The target is an Activator of Hsp90 ATPase homologue 1/2-like C-terminal domain-containing protein from Actinomycetota.

Target sequence: MDVTQPIRAKVTVPTDPERAFELFTNKMGTWWPVESYSRAVSEFEHEDVEVAELVFQARMGGSILERMTDGRVLPWAEVIAWQPPQRVVLSWRPHSLPEPPTELEVTFAARAGATSVELEHRGWERLSDEFRANLHEIYARGWPFTLRCFAEAGRDVASS

Starting nanobody, numbered sequentially like the target: EVQLQESGGGLVQAGGSLRLSCAASGRTSRIGIMGWFRQAPGKEREFVAEIYVRDGSTYYADSVKGRFTISRDNAKNTVYLQMNSLKPEDTAVYYCAAYNGYGVDHTYWGQGTQVTVSS

Predicted complex (target, then binder):
């Protein structure tokens, strides 16, 4: 795959767009696979810290924040477009690498009894050659898995 | 720290099979993903397969789909790579890896095990 092309992933959840959007944003901490994808387990694996809380500040200009068990609060992203329940765009930089942020767009489209959730991660051309290919490959494998975790949570919400 | 120990490499005829094992020890509760990479002489290390600890989901490089299977024994913190229908092009040092999704500097690597496929 060309490592400058957007990464796209898609799932369908058996809820309306309002509930799907809420689950993806305000309730991200209930389903995000922090044991695989968090700053605590990637940047700080040699320290005795865990993710205590994942907070999505659901508003224009809000942040996604990782709170660690030692009290540190580290950002993942900022909201740069906010159009509930159809669309959110994030300036995405969940690390301390000396690299500019990428962009993550998530859209929510109504279907009969369900919502199609589509993710596009772009802006790879902004990264230096040192990190671009490796990060692109990680996210190309990671987004399908992460969205599966989201879809599982969506099915659980629908059946409650 | 996490330590990884590969085993099961060797010499095999084309069309044959091998099973690689990787045992993880140390602070393994922090590992979210385990996988296999390989490096042939004069080439860059390339992704082969990975498995997610959370739910056992797997992902494969196109070059090995249908021939290789990754699996995990949760009780022993061990992953396996079953390699069937081996080709000379599969000749490489195979490395076990344990990692999480951000940053390459946080990947734990094994020492590698040689797989040689003769025609």
């Amino acid at each position: 795959m060309d490592v400058t092309q957007p990464i796209r992933a898609k799932v369908t959840v058996p809820t309306d767009p309002e509930r799907a959007f809420e689950l993806f944003t305000n309730k991200m901490g209930t389903w995000w696979p922090v044991e695989s994808y968090s700053r605590a387990v990637s940047e700080f694996e040699h320290e005795d810290v865990e993710v205590a809380e994942l907070v999505f500040q659901a508003r224009m200009g809000g942040s996604i924040l990782e709170r660690m068990t030692d009290g540190r609060v580290l950002p993942w992203a900022e909201v740069i477009a906010w159009q509930p329940p159809q669309r959110v765009v994030l300036s995405w930089r969940p690390h301390s690498l000396p690299e500019p942020p990428t962009e993550l767009e998530v859209t929510f489209a109504a279907r009969a009894g369900a919502t199609s959730v589509e993710l596009e991660h772009r802006g790879w051309e902004r990264l230096s050659d040192e990190f671009r290919a490796n990060l692109h490959e990680i996210y190309a494998r990671g987004w399908p898995f992460t969205l599966r975790c989201f879809a599982e949570a969506g099915r659980d919400v629908a059946s409650s | 720290e996490v330590q990884l120990q590969e085993s099961g490499g060797g010499l095999v005829q084309a069309g044959g099979s091998l099973r690689l094992s990787c045992a993880a020890s140390g602070r393994t509760s922090r590992i979210g993903i385990m996988g296999w990479f390989r490096q042939a002489p004069g080439k860059e290390r390339e992704f082969v397969a990975e498995i997610y600890v959370r739910d056992g989901s797997t992902y494969y490089a196109d070059s090995v789909k249908g021939r290789f299977t990754i699996s995990r024994d949760n009780a022993k913190n061990t992953v396996y790579l079953q390699m069937n229908s081996l080709k000379p092009e599969d000749t490489a040092v195979y490395y076990c890896a344990a990692y999480n999704g951000y940053g390459v500097d946080h990947t734990y690597w094994g020492q590698g095990t040689q797989v040689t496929v003769s025609s």

None of these binders has been made or tested; all structures and binding effects are predictions.

## Design 1

Q: Hypothetically, would mutating arginine 54 to leucine and aspartate 55 to asparagine make binding worse or better?

A: Worse, the prediction says. In the binder's CDR2, Asn55 removes a negative charge near target Glu152 and contacts Phe145. But Leu54 gives up arginine's salt bridge to target Glu35 and its packing against Pro33, Phe145 and Cys149, which may cost more.

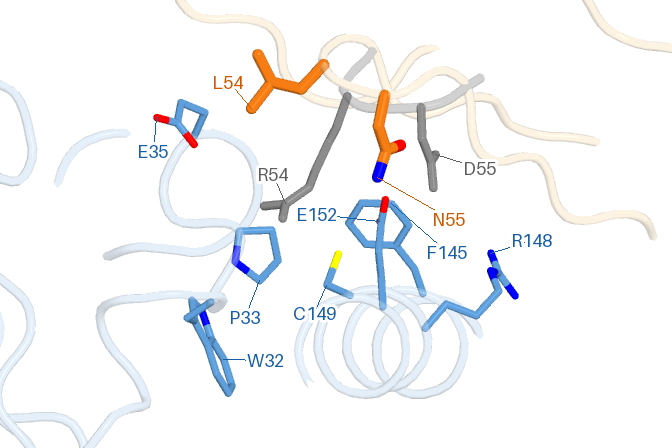
Arginine 54 to leucine and aspartate 55 to asparagine near target Glu35, Phe145 and Glu152, with old side chains gray, new ones orange and target residues blue. Here and below, any dashes link polar atoms that lie close in one sampled model; the description keeps to bonds found in a majority of the models.

## Design 2

Q: Would ordering isoleucine 33 to valine with tyrosine 102 to isoleucine give me a better binder?

A: Yes, a better predicted binder, and the new baseline. In CDR3, Ile102 reaches target Trp32, Arg39, Trp76 and Trp92, which tyrosine missed, suggesting that a compact hydrophobic side chain fits this pocket. Val33 in CDR1 only grazes the target.

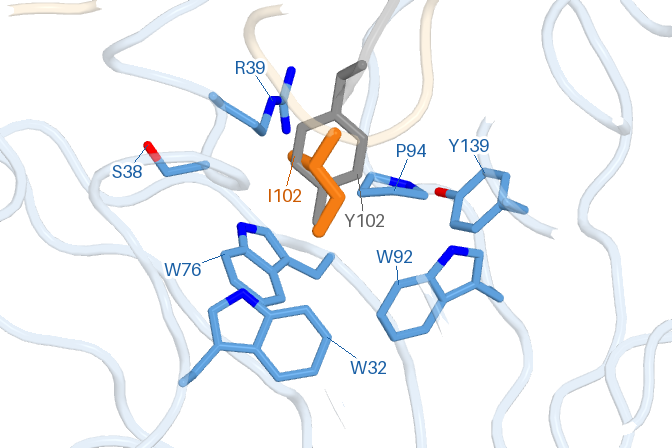
Tyrosine 102 to isoleucine among target Trp32, Trp76 and Trp92.

## Design 3

Q: Do tyrosine 52 to threonine and histidine 106 to lysine weaken binding?

A: Yes, greatly, in the prediction. No reliable bound structure emerges, so the cause is unclear. In the baseline, Tyr52 contacts target Tyr37 and Phe145, while His106 rests against target Ser42 and Glu45.

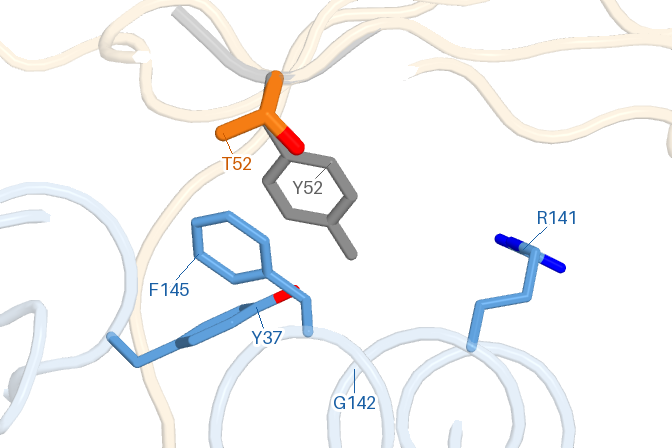
Tyrosine 52 to threonine, overlaid on the baseline pose near target Tyr37 and Phe145.

## Design 4

Q: Is it true, as my colleague thinks, that tyrosine 59 to phenylalanine with tyrosine 108 to serine binds more poorly than the baseline?

A: No, predicted binding is comparable, and the baseline stays. Binder position 59 goes from no stable contact to brushing target Arg141. Ser108 drops a hydrogen bond to target Glu45, apparently dispensable here.

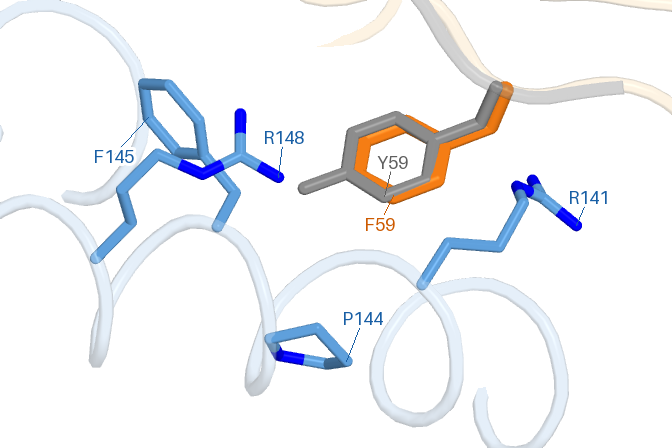
Tyrosine 59 to phenylalanine beside target Arg141.

## Design 5

Q: Does aspartate 105 to leucine impair binding?

A: No, it improves predicted binding and is carried forward. This CDR3 position trades a hydrogen bond with target Asn134 for packing against Leu135, while keeping Ile138. That greasy helical patch probably suits leucine better than a charge.

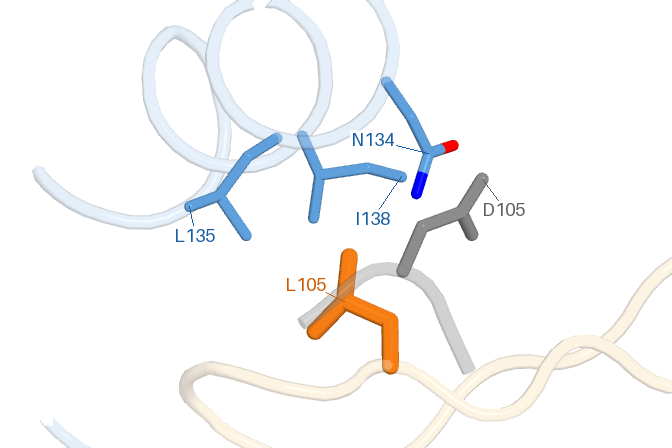
Aspartate 105 to leucine beside target Asn134, Leu135 and Ile138.

## Design 6

Q: Would arginine 27 to glycine with tyrosine 59 to serine make binding worse or better?

A: Much worse, as modelled. In CDR1, Gly27 loses arginine's hydrogen bonds to the backbone of target Glu45 and Glu47. Binder Tyr59 now hydrogen-bonds to target Arg141 and Arg148, and serine holds neither. Either loss could matter.

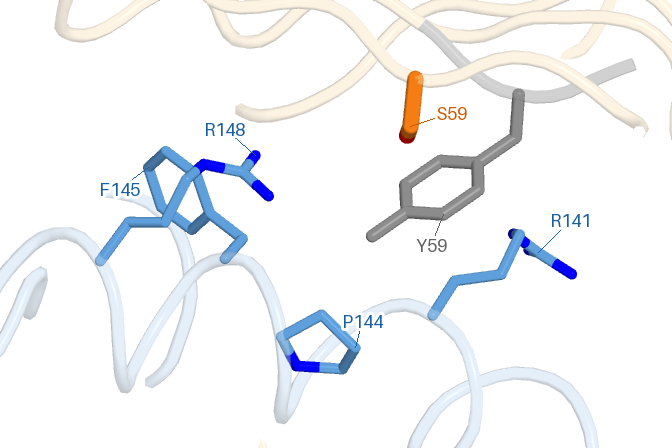
Tyrosine 59 to serine near target Arg141 and Arg148.

## Design 7

Q: Would ordering serine 57 to aspartate with tyrosine 108 to histidine give me a better binder?

A: No, a far worse predicted binder. Asp57 turns a hydrogen bond with target Arg148 into a salt bridge, and His108 still bonds to target Glu45. Binder Tyr59 loses its bond to target Arg141, but the contacts hardly explain so large a drop.

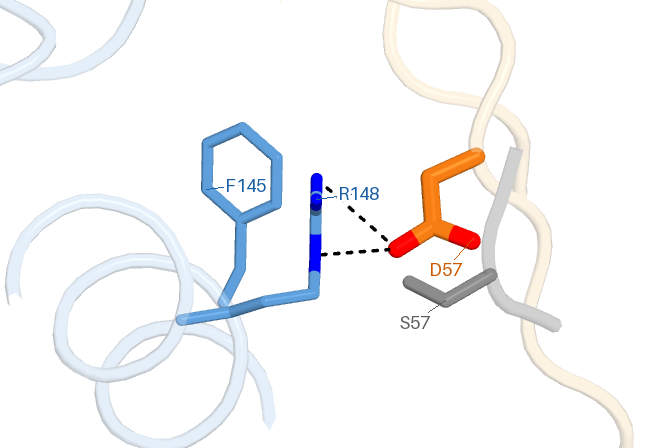
Serine 57 to aspartate beside target Phe145 and Arg148.

## Design 8

Q: Do tyrosine 59 to asparagine and histidine 106 to asparagine weaken binding?

A: No, they strengthen predicted binding, and both join the baseline. Asn106 keeps the hydrogen bond to target Glu45 and adds one to the backbone of Ser42, plausibly using its amide. Asn59 still leans on target Arg141 but sheds tyrosine's hydrogen bonds, so those seem inessential. Neither mutation can be credited alone.

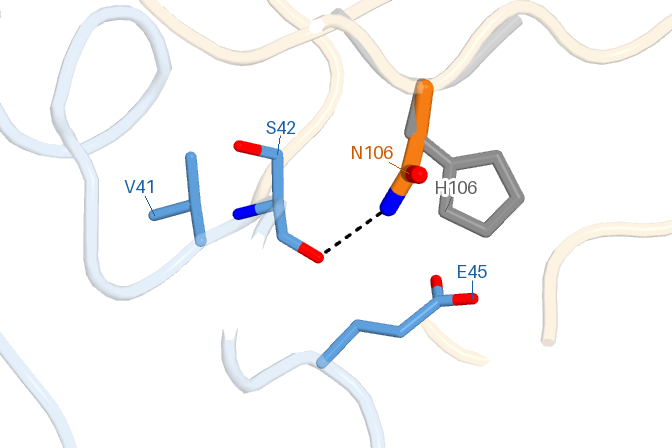
Histidine 106 to asparagine beside target Ser42 and Glu45.

## Design 9

Q: Is my colleague right that isoleucine 102 to tyrosine binds more poorly than the baseline?

A: Yes, far more poorly, by prediction. Tyr102 lies against target Tyr37 and Tyr139, abandoning the pocket lined by Trp32, Trp76 and Trp92. This lone reversal suggests that isoleucine supplies much of the gain in design 2.

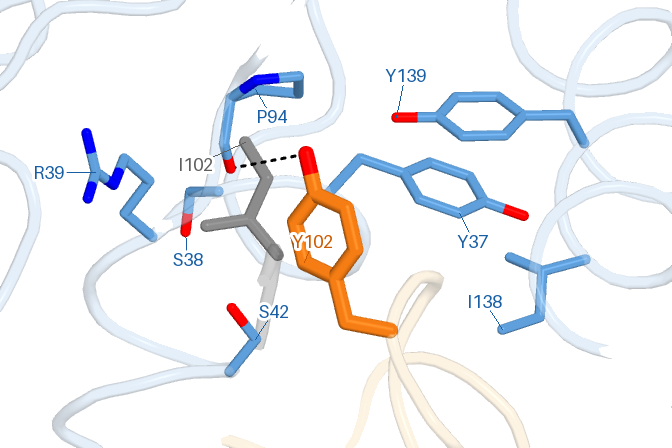
Isoleucine 102 to tyrosine near target Tyr37 and Tyr139, with the old binder overlaid on the new pose.

## Design 10

Q: Does aspartate 55 to serine impair binding?

A: No, predicted binding is left intact, and the baseline is unchanged. Ser55 forfeits a salt bridge to target Arg148 and only skims Phe145, so this charge pair seems to contribute little.

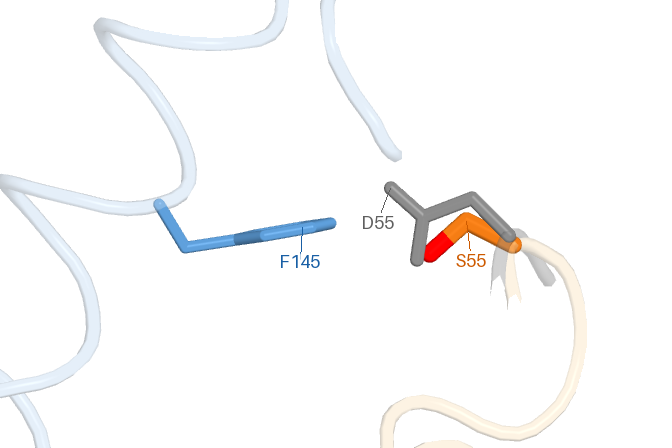
Aspartate 55 to serine near target Phe145, with the old binder overlaid on the new pose.

## Design 11

Q: Would aspartate 55 to glutamate with tyrosine 99 to glutamine make binding worse or better?

A: Much worse, as computed. Glu55 loses the salt bridge to target Arg148, and Gln99 swaps packing on target Ile138 for a hydrogen bond to Arg141. Since serine 55 manages without that bridge, the lost aromatic packing is a suspect, though glutamate's length could also matter.

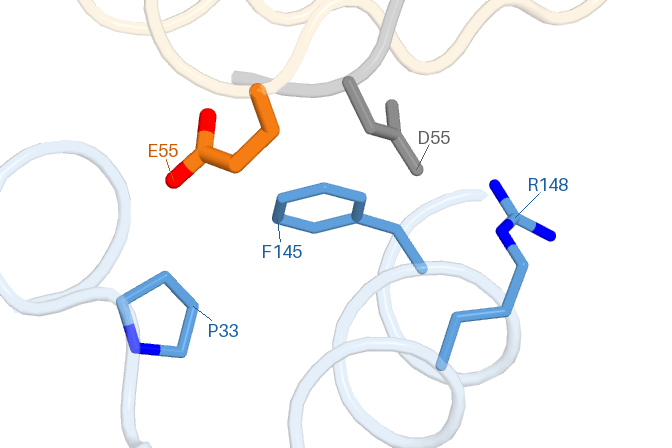
Aspartate 55 to glutamate near target Phe145 and Arg148.

## Design 12

Q: Would ordering arginine 30 to serine with leucine 105 to aspartate give me a better binder?

A: No, a much worse one is expected. Ser30 lacks arginine's salt bridge to target Glu50 and its hydrogen bond to the Val49 backbone. Asp105 loses target Leu135, undoing design 5. Both probably contribute.

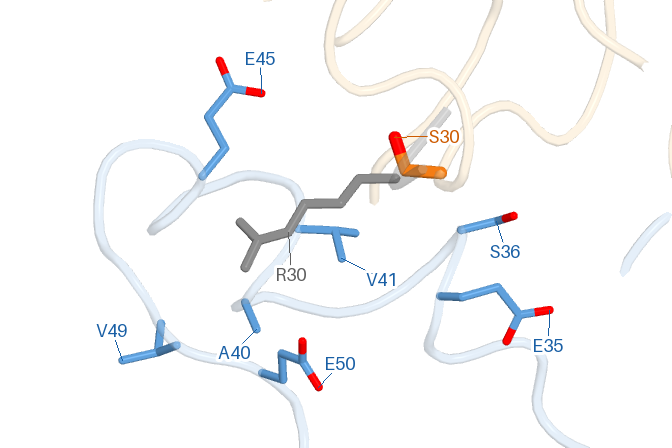
Arginine 30 to serine near target Val49 and Glu50.

## Design 13

Q: Do arginine 27 to histidine and glutamate 50 to glutamine weaken binding?

A: Yes, sharply in the prediction, which finds no dependable pose. In the baseline, binder Arg27 pairs with target Asp48 and Glu50, and binder Glu50 with target Arg141. Removing charges from both sites is a plausible cause.

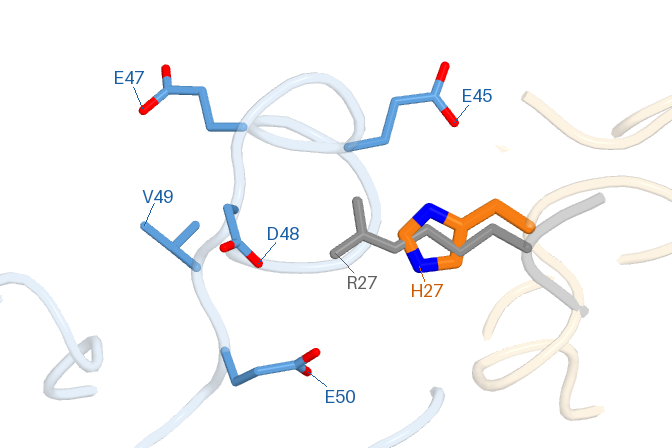
Arginine 27 to histidine, overlaid on the baseline pose near target Asp48 and Glu50.

## Design 14

Q: Is my colleague right that tyrosine 52 to methionine binds more poorly than the baseline?

A: No, modelled binding is comparable, so the baseline stands. Met52 loses a hydrogen bond to the backbone of target Arg141 but still packs against Phe145, suggesting that the packing matters more.

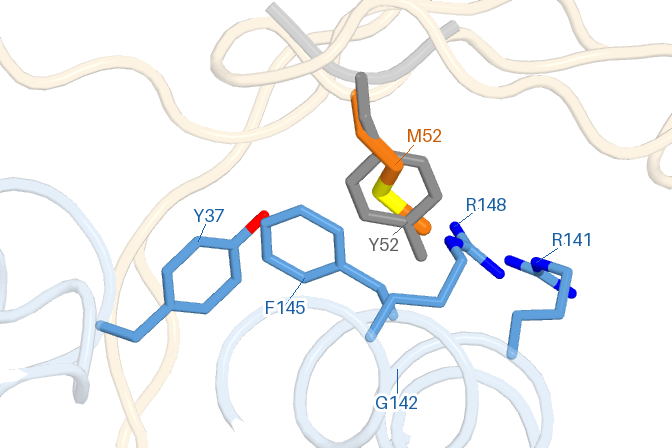
Tyrosine 52 to methionine near target Arg141 and Phe145.

## Design 15

Q: Do tyrosine 52 to leucine and tyrosine 108 to phenylalanine impair binding?

A: Yes, predicted binding is badly impaired, with no trustworthy complex to inspect. The lost hydroxyls bond to target Arg141 and Glu45 in the baseline, yet each is dispensable in an earlier design. Leucine's branched shape or the combined loss may be responsible.

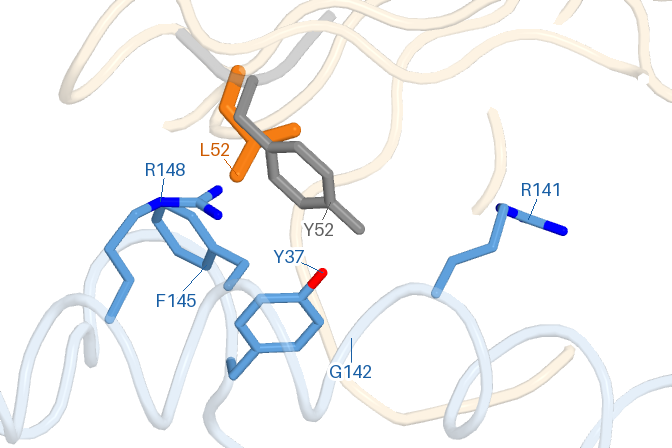
Tyrosine 52 to leucine near target Arg141 and Phe145.

## Design 16

Q: Would arginine 54 to lysine with isoleucine 102 to phenylalanine make binding worse or better?

A: Far worse, the prediction says. Lys54 keeps target Phe145 and Cys149 and gains a salt bridge to Glu35. Phe102 retains much of the pocket but loses target Trp92 and a backbone hydrogen bond to Tyr139. As with tyrosine, the ring may fit poorly, though lysine could share the blame.

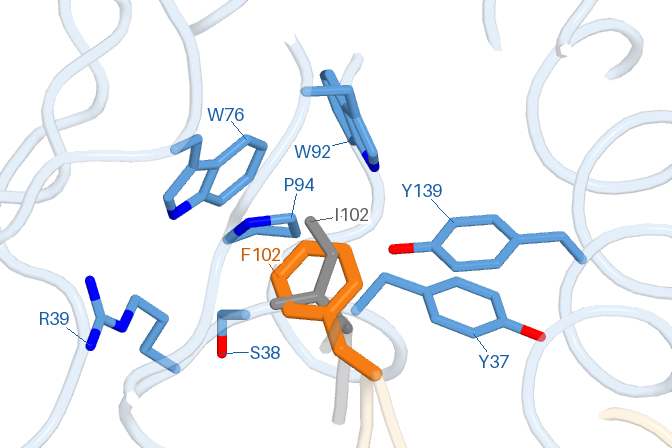
Isoleucine 102 to phenylalanine among target Trp76, Trp92 and Tyr139.

## Design 17

Q: Would ordering glycine 101 to tryptophan give me a better binder?

A: No, a far worse predicted binder. Trp101 keeps its backbone bond to target Ser36 and adds packing against Tyr37, Ile138 and Tyr139. However, binder Arg30 and Gly32 let go of target Ser36, and binder Tyr99 leaves target Ile138. The bulky ring likely displaces its neighbours.

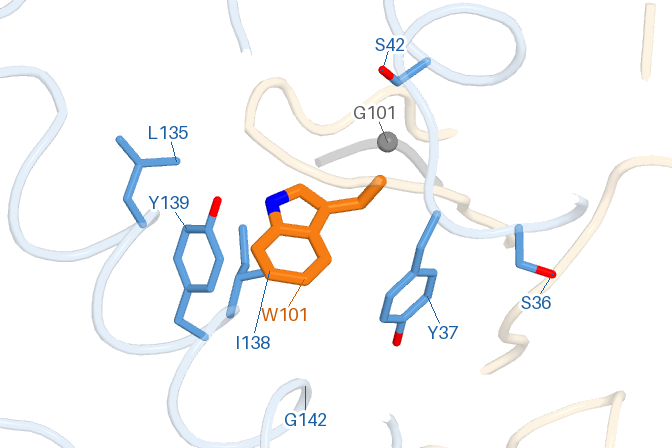
Glycine 101 to tryptophan near target Ser36, Tyr37, Ile138 and Tyr139.

## What the target wants

Design 8 is the best overall, predicted to bind far better than the start. It carries isoleucine 33 to valine, tyrosine 59 to asparagine, tyrosine 102 to isoleucine, aspartate 105 to leucine and histidine 106 to asparagine.

Final sequence: EVQLQESGGGLVQAGGSLRLSCAASGRTSRIGVMGWFRQAPGKEREFVAEIYVRDGSTNYADSVKGRFTISRDNAKNTVYLQMNSLKPEDTAVYYCAAYNGIGVLNTYWGQGTQVTVSS

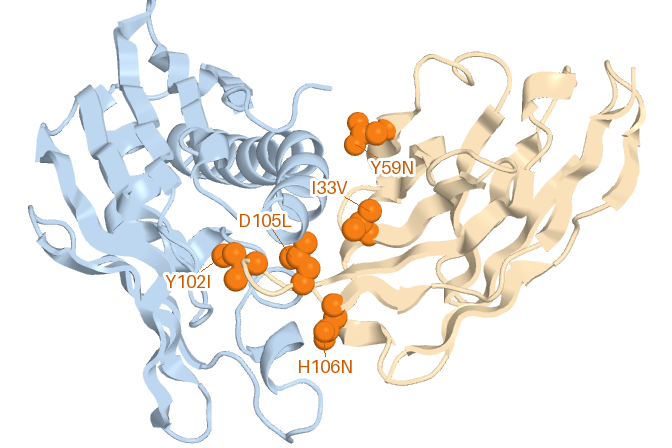
The final complex, with the target pale blue, the binder pale orange and mutated side chains as orange spheres.

The predictions most clearly favor three CDR3 residues: a tiny Gly101, a compact Ile102 in the target's tryptophan-lined pocket, and a hydrophobic Leu105 against target Leu135 and Ile138. Tyrosine or methionine at binder position 52 suits target Phe145, and position 55 tolerates serine.

With less certainty, since the evidence comes from paired mutations, they favor Arg27 and Arg30 facing the target's acidic loop, Glu50 opposite target Arg141, Arg54 against target Phe145, Tyr99 on target Ile138, and asparagines at 59 and 106.

They argue against bulk at binder position 101, aromatic rings at 102, aspartate at 105 and stripping CDR1 of its arginines. An added salt bridge or extra packing does not by itself make a better predicted binder.